Student: A tryptophan sits just after a proline in a loop near the start of our target, the methylated-DNA--protein-cysteine methyltransferase from Dickeya. What does a 63-residue minibinder need to fit the surface around it?

The target sequence is: MATQQLDCPDSFPWRYADVTAADGCVTSVLFSNEQKPTRPDAVTQACCQQLQAYFAGQRTTFDLPLHQDATPFRRQVYARLLDIGYGVTRTYQQIAAAVGNPNGSRAVGMASSKNQISIIVPCHRVIATSGALTGYAGGLATKQWLLEHERRYAVSTATMSATIGAGADADAAPAGNRPL

The starting binder is: MSEKEKEIIKKMIREAKIYVKIVEEAKKKYKGKDPKTLKYIISEYKQNHMERMKYLLKKLEAQ

A model of the two together, with the target as the first chain:
């Protein structure tokens, strides 16, 4: 089992992101406020590098092997969470419908709260139908920070792409990225 | 004072400055909009701030 810590941005609610890897997969990304002894490997190093780029607003997707123990239902939920794009949100009800259990919004919330791979499995991108922020394992401040971070850089990335692309239609916003 | 002690004290001062700034920014952001969310957000930052300060104090005492 390999472990590594990444320093979080000063404004982030937690000081460290704690990465754990086993059998060639990232198994957890959790938050802490204490520096710990670590035993890094190639997987934890790749994960920390990608998380550092994410915090810097330079990376919007992750290319990492992931594994967390989960019931069949929780695995279905996490797969649908991974479909939610950077800077996009879905409701608990939308995820419940997507896993074939449209009345299971509460069960989706429970599955989301048990997610062990923060940020990379993007449970912070699921919100209540009202738009209110409810439940997050790292706290609501962390969820708010992640959503605001992604919103800020999603707008900046779209502006940069339009400027660089020259012939791209800047008005062709990716509205089709809305869930369901 | 040792170099390790000086570094720990610098981190404590930085933590205090960041905490004050974040609380002020949160109050401005949620002013008159959602007092329950503001109270909860501030309490979470306060809890993490206290946890970090306790950790740094323990490290300082171990020097």

Tutor: We can compare each substitution with the working design, the best variant so far. All structures here, and all verdicts on whether binding rises, falls or holds, are computed rather than measured.

Student: The first step is p.Lys29Asn, in the binder's first helix. What does the lysine touch?

Tutor: The starting design has no reliable placement on the target, so no partner can be assigned. Predicted affinity decreases. The variant cannot be placed reliably either, which leaves the cause open.

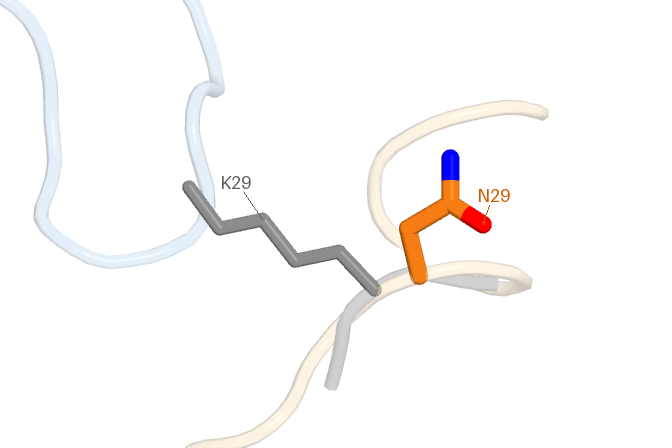
Close-up of p.Lys29Asn with the old binder laid onto the new pose, the old side chain gray and the new one orange; target residues, otherwise blue, are too distant to be drawn. Throughout, dashed lines are the polar contacts of just the one model drawn; the text counts only contacts that most of the models share.

Student: What about p.Ile41Ala, in the second helix?

Tutor: The isoleucine's partners are likewise unknown, and the variant is predicted to bind worse. Alanine offers less nonpolar surface, but without a dependable pose that explanation is a guess.

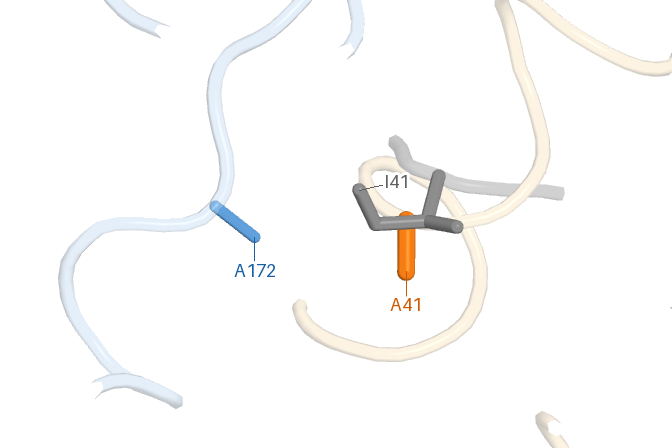
Close-up of p.Ile41Ala with target Ala172, the old binder laid onto the new pose.

Student: And p.Tyr45Gln, one turn along?

Tutor: Replacing this ring, which has no established contacts, is predicted to impair binding. The placement stays uncertain, so I cannot say why.

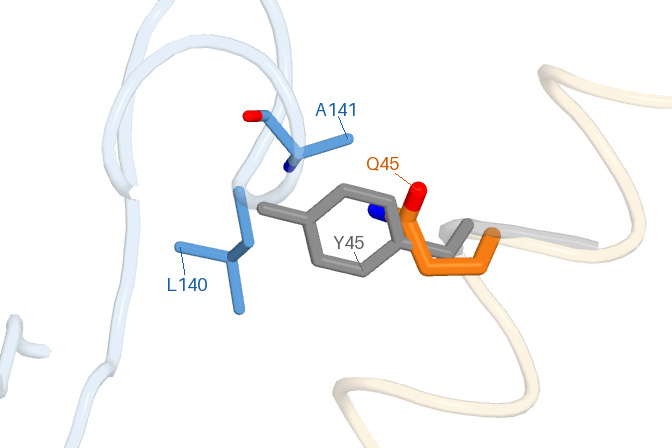
The p.Tyr45Gln site with target Leu140 and Ala141, the old binder overlaid on the new pose.

Student: Suppose the second helix gains a ring, through p.Asn48Tyr.

Tutor: Asn48 has no assignable partner at this stage. Predicted affinity decreases, and the larger tyrosine has no trustworthy contacts to explain it.

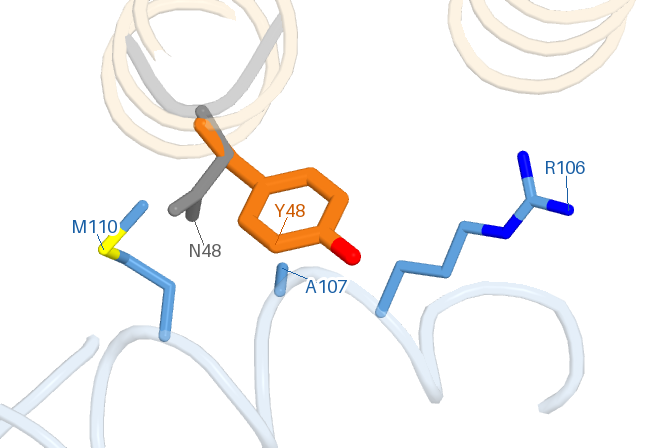
The p.Asn48Tyr site with target Arg106, Ala107 and Met110, the old binder overlaid on the new pose.

Student: How does p.Arg52His fare, farther along that helix?

Tutor: What the arginine touches is unresolved, and the variant is predicted to bind worse. Histidine is shorter and mostly neutral, which might matter, though no credible pose supports the idea.

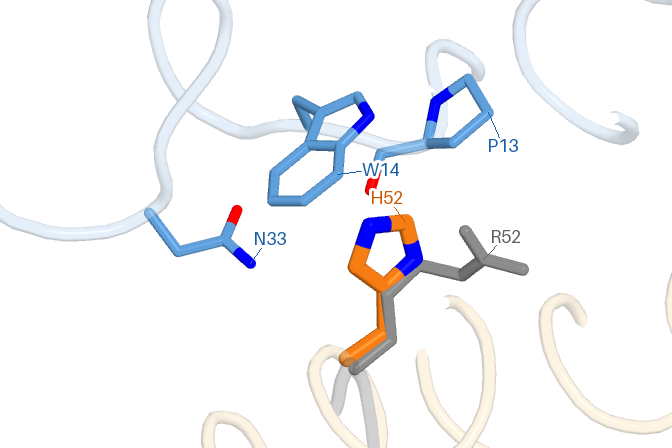
View of p.Arg52His with target Pro13, Trp14 and Asn33, the old binder superposed on the new pose.

Student: What does histidine do in the first helix, as p.Lys29His?

Tutor: Lys29 still has no known partner. The substitution is predicted to impair binding, and the complex remains too uncertain to interpret.

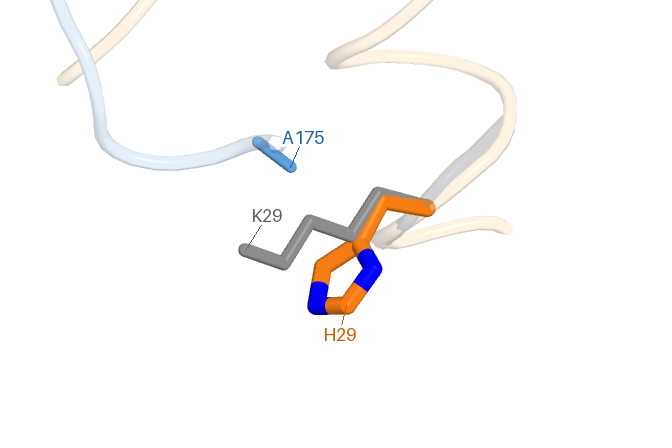
View of p.Lys29His with target Ala175, the old binder superposed on the new pose.

Student: Next is p.Asn48Phe, replacing the same unplaced asparagine as before.

Tutor: Predicted affinity decreases, again without a reliable pose. Since tyrosine also loses here, the position may prefer a small polar side chain to a ring.

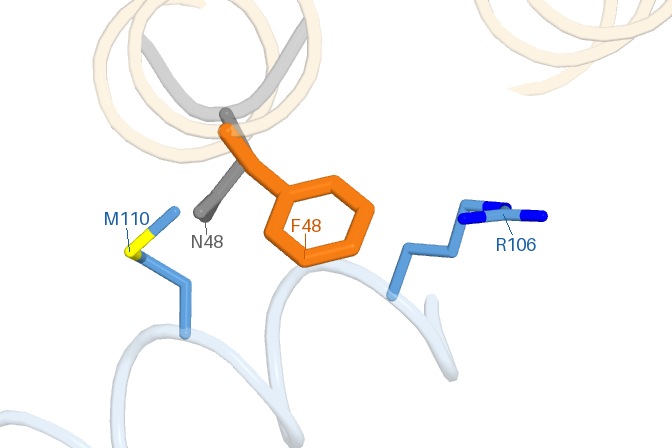
Close-up of p.Asn48Phe with target Arg106 and Met110, the old binder laid onto the new pose.

Student: What if the charge is reversed with p.Lys29Glu?

Tutor: The lysine's surroundings remain undefined, and the glutamate version is predicted to bind worse. It offers no dependable contacts from which to infer a reason.

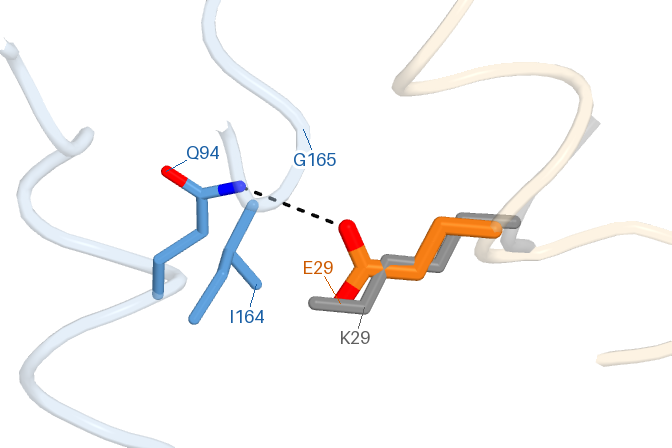
Close-up of p.Lys29Glu with target Gln94, Ile164 and Gly165, the old binder laid onto the new pose.

Student: And p.Arg52Phe, with that arginine's partners still unknown?

Tutor: That is predicted to impair binding, and the pose stays doubtful. Like histidine, phenylalanine lacks arginine's reach and its array of hydrogen-bond donors, a possible common cause.

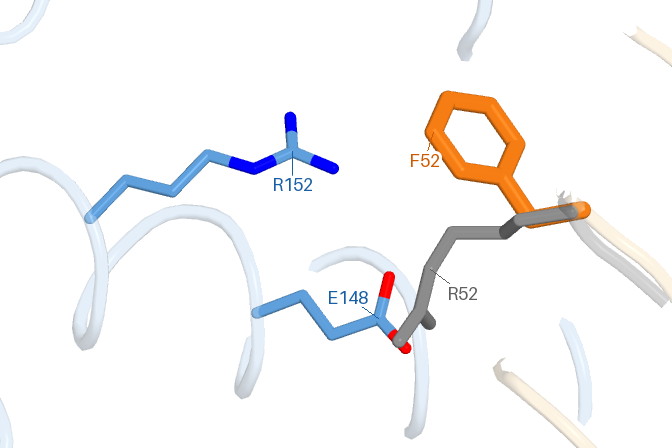
The p.Arg52Phe site with target Glu148 and Arg152, the old binder overlaid on the new pose.

Student: So the start is still the working design. What happens with p.Ile22Arg, in the first helix?

Tutor: Ile22 has no contacts I can name. Predicted affinity increases, and this becomes the working design. The binder now has a credible pose, with Arg22 hydrogen-bonding to the backbone of target Ser11. A loop can expose carbonyl oxygens that arginine can bond to and isoleucine cannot, which probably helps fix the binder in place.

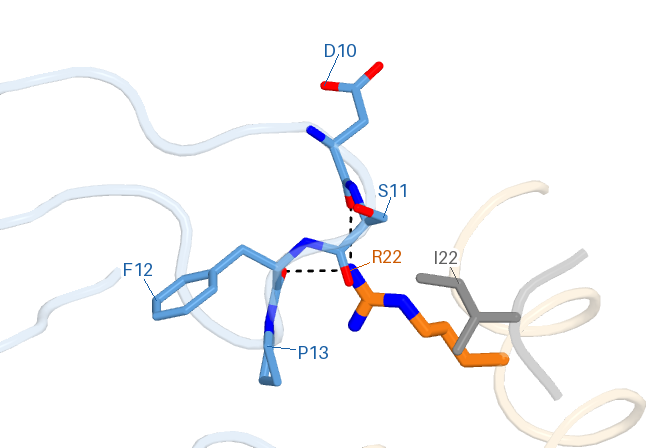
Close-up of p.Ile22Arg with target Asp10, Ser11, Phe12 and Pro13.

Student: With Arg22 carried forward, how about p.Tyr40Phe, in the second helix?

Tutor: Tyr40 only grazes target Leu140. The modelled interface deteriorates, and the placement becomes unreliable. Only a hydroxyl is removed, so a polar tip may be useful here, although the contacts do not show why.

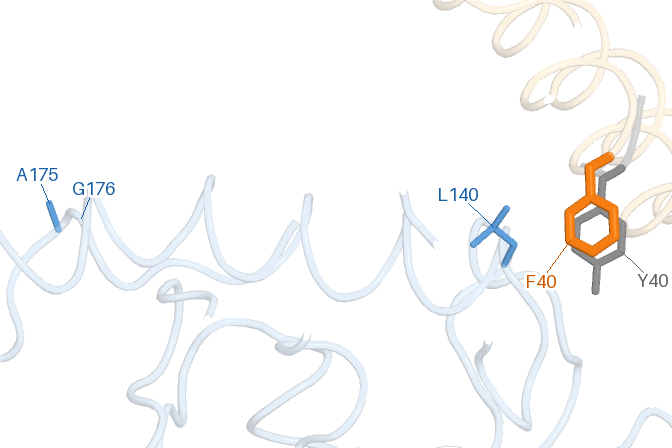
Close-up of p.Tyr40Phe with target Leu140, Ala175 and Gly176.

Student: And p.Tyr40Lys, replacing that same light touch on Leu140?

Tutor: Predicted affinity is essentially unchanged, so the working design keeps tyrosine. Lys40 rests against Leu140, presumably through its hydrocarbon stem. Lysine and tyrosine both pair a nonpolar body with a polar end, which may be why either serves better than phenylalanine.

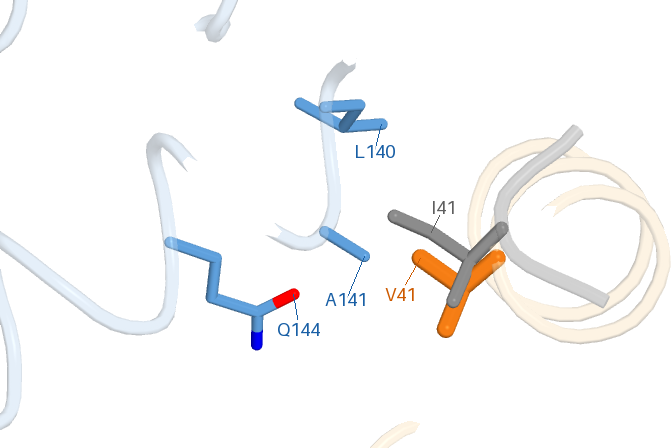
Close-up of p.Ile41Val with target Leu140, Ala141 and Gln144.

Student: That comparison passes over a step that falls between the two at position 40, p.Ile41Val. How does it fare against the same working design?

Tutor: Binder Ile41 nestles against Leu140 and Ala141 on a target helix. The valine variant is predicted to bind worse and is set aside. It has no dependable pose, suggesting that isoleucine's extra carbon is needed to reach this nonpolar patch. The earlier loss with alanine fits that reading.

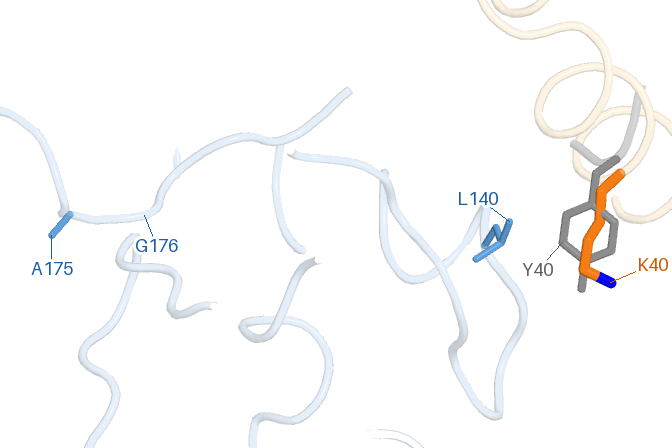
Close-up of p.Tyr40Lys with target Leu140, Ala175 and Gly176.

Student: Now p.Lys29Asn returns, this time alongside Arg22. What happens?

Tutor: Here Lys29 forms a salt bridge with target Glu148. The substitution is predicted to improve binding and joins the working design. Asn29 makes no lasting target contact, but binder Tyr45 now leans on target Pro13, while Arg22 loses its bond to Ser11. Giving up the salt bridge may let the binder settle differently. The same substitution loses in the starting design, so its effect depends on context.

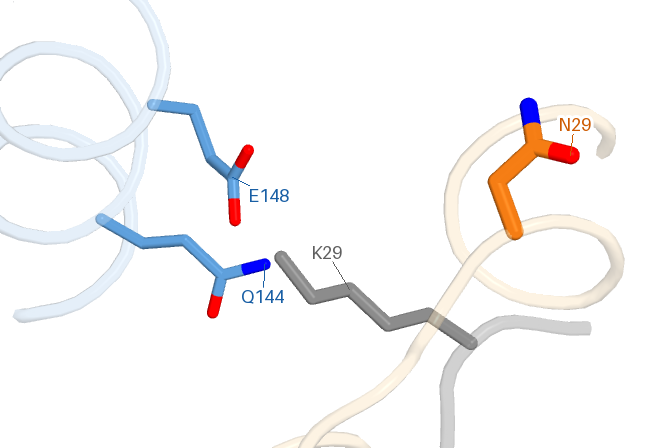
Close-up of p.Lys29Asn with target Gln144 and Glu148.

Student: What does p.Arg22Leu do?

Tutor: In this working design, Arg22 hydrogen-bonds to the backbone of target Asp10 and Phe12. Predicted affinity decreases sharply, so arginine stays. The variant has no convincing placement. Leucine, like the original isoleucine, has no side-chain donors, which supports the inference that these bonds anchor the binder.

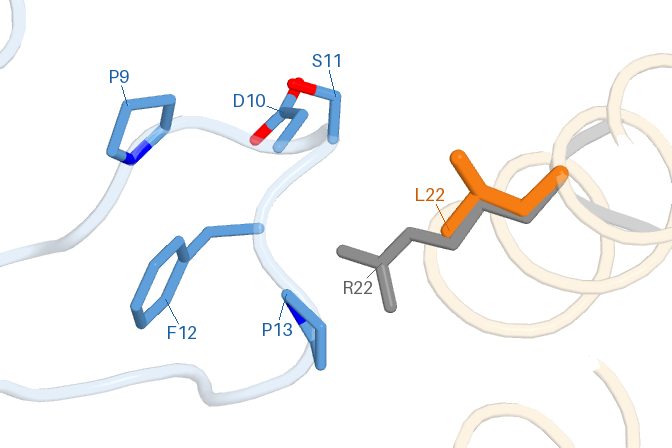
View of p.Arg22Leu with target Pro9 through Pro13, the variant laid onto the earlier design's pose.

Student: One turn earlier in that helix comes p.Ile18Ala.

Tutor: Ile18 presses against target Asp10. The modelled interface improves greatly, and alanine is carried forward. Ala18 just brushes Asp10, while contacts appear elsewhere: the backbone of binder Ala26 hydrogen-bonds to target Gln144, Asn29 lies against target Glu148, and Asn48 meets target Pro13. A bulky nonpolar group is a poor neighbor for a carboxylate, and trimming it probably lets both helices seat more closely.

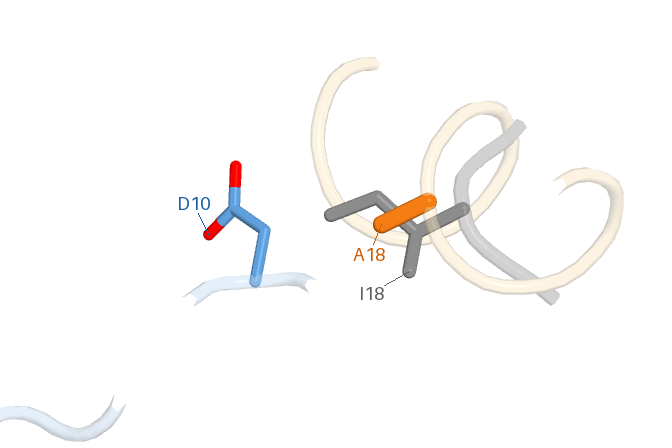
Close-up of p.Ile18Ala with target Asp10.

Student: How about p.Glu25Asn, also in the first helix?

Tutor: Glu25 makes only glancing contact with target Arg152. The variant is predicted to bind about as well, and the working design keeps glutamate. Asn25 has no persistent partner, so the nearby opposite charges apparently contribute little.

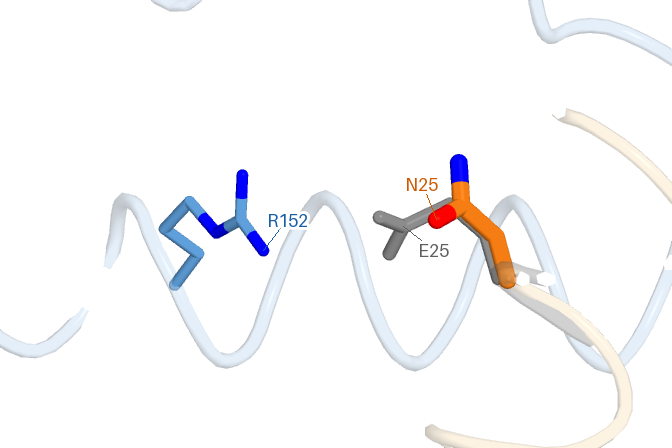
Close-up of p.Glu25Asn with target Arg152.

Student: And p.Arg52Glu, back in the second helix?

Tutor: Arg52 now hydrogen-bonds to the backbone of target Phe12, Pro13 and Trp14, and lies against Trp14, Arg15 and Asn33. The substitution is predicted to impair binding severely. The binder adopts a different pose, where Glu52 touches target Arg74 and Lys114 and forms a salt bridge with Arg74. Glutamate cannot donate hydrogen bonds to the loop's carbonyls, so it likely forfeits an anchor that the new charge pair cannot replace.

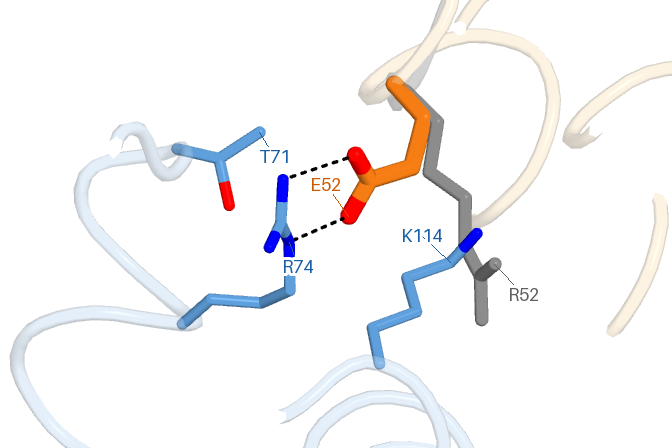
View of p.Arg52Glu with target Thr71, Arg74 and Lys114, the old binder laid onto the new pose.

Student: Which design comes out best overall?

Tutor: The one carrying p.Ile18Ala, p.Ile22Arg and p.Lys29Asn. It is predicted to bind far better than the start, and its interface is modelled with confidence.

Its sequence is: MSEKEKEIIKKMIREAKAYVKRVEEAKKNYKGKDPKTLKYIISEYKQNHMERMKYLLKKLEAQ

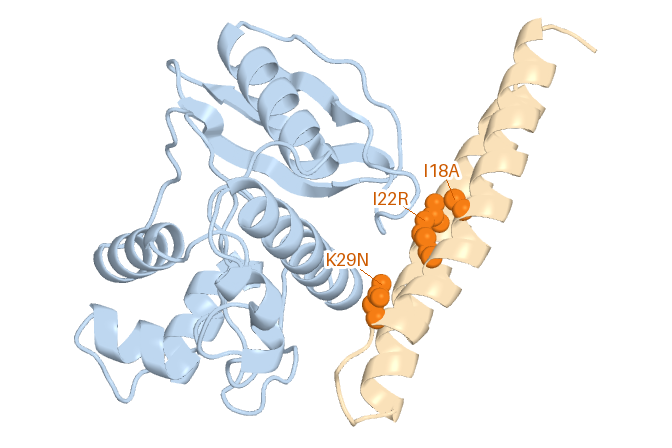
The whole final complex, with the target pale blue, the binder pale orange and the side chains that differ from the start as orange spheres.

Student: So what does this target want from a binder?

Tutor: The predictions favor arginines at binder positions 22 and 52, both donating hydrogen bonds to the backbone of the target loop from Asp10 to Trp14. They also favor a small residue at 18, isoleucine at 41 against target Leu140 and Ala141, and, once Arg22 is present, asparagine over lysine at 29. Asn48 and Tyr45 both contact target Pro13, and Asn48 also touches Trp14 and bonds to Asn33.

Other modelled contacts are untested by substitution. Binder Arg14 forms a salt bridge with target Asp10, Glu44 bonds to the backbone of target Leu140 and Ala141, Glu51 to target Asn33, and Tyr55 to the backbone of target Gln35.

Position 25 tolerates asparagine, and position 40 accepts lysine but fares worse with phenylalanine. Above all, the predictions argue against nonpolar residues at 22, replacing Arg52 (especially with an acid), bulk at 18 and shorter side chains at 41. With less structural support, they also disfavor rings at 48 and glutamine at 45.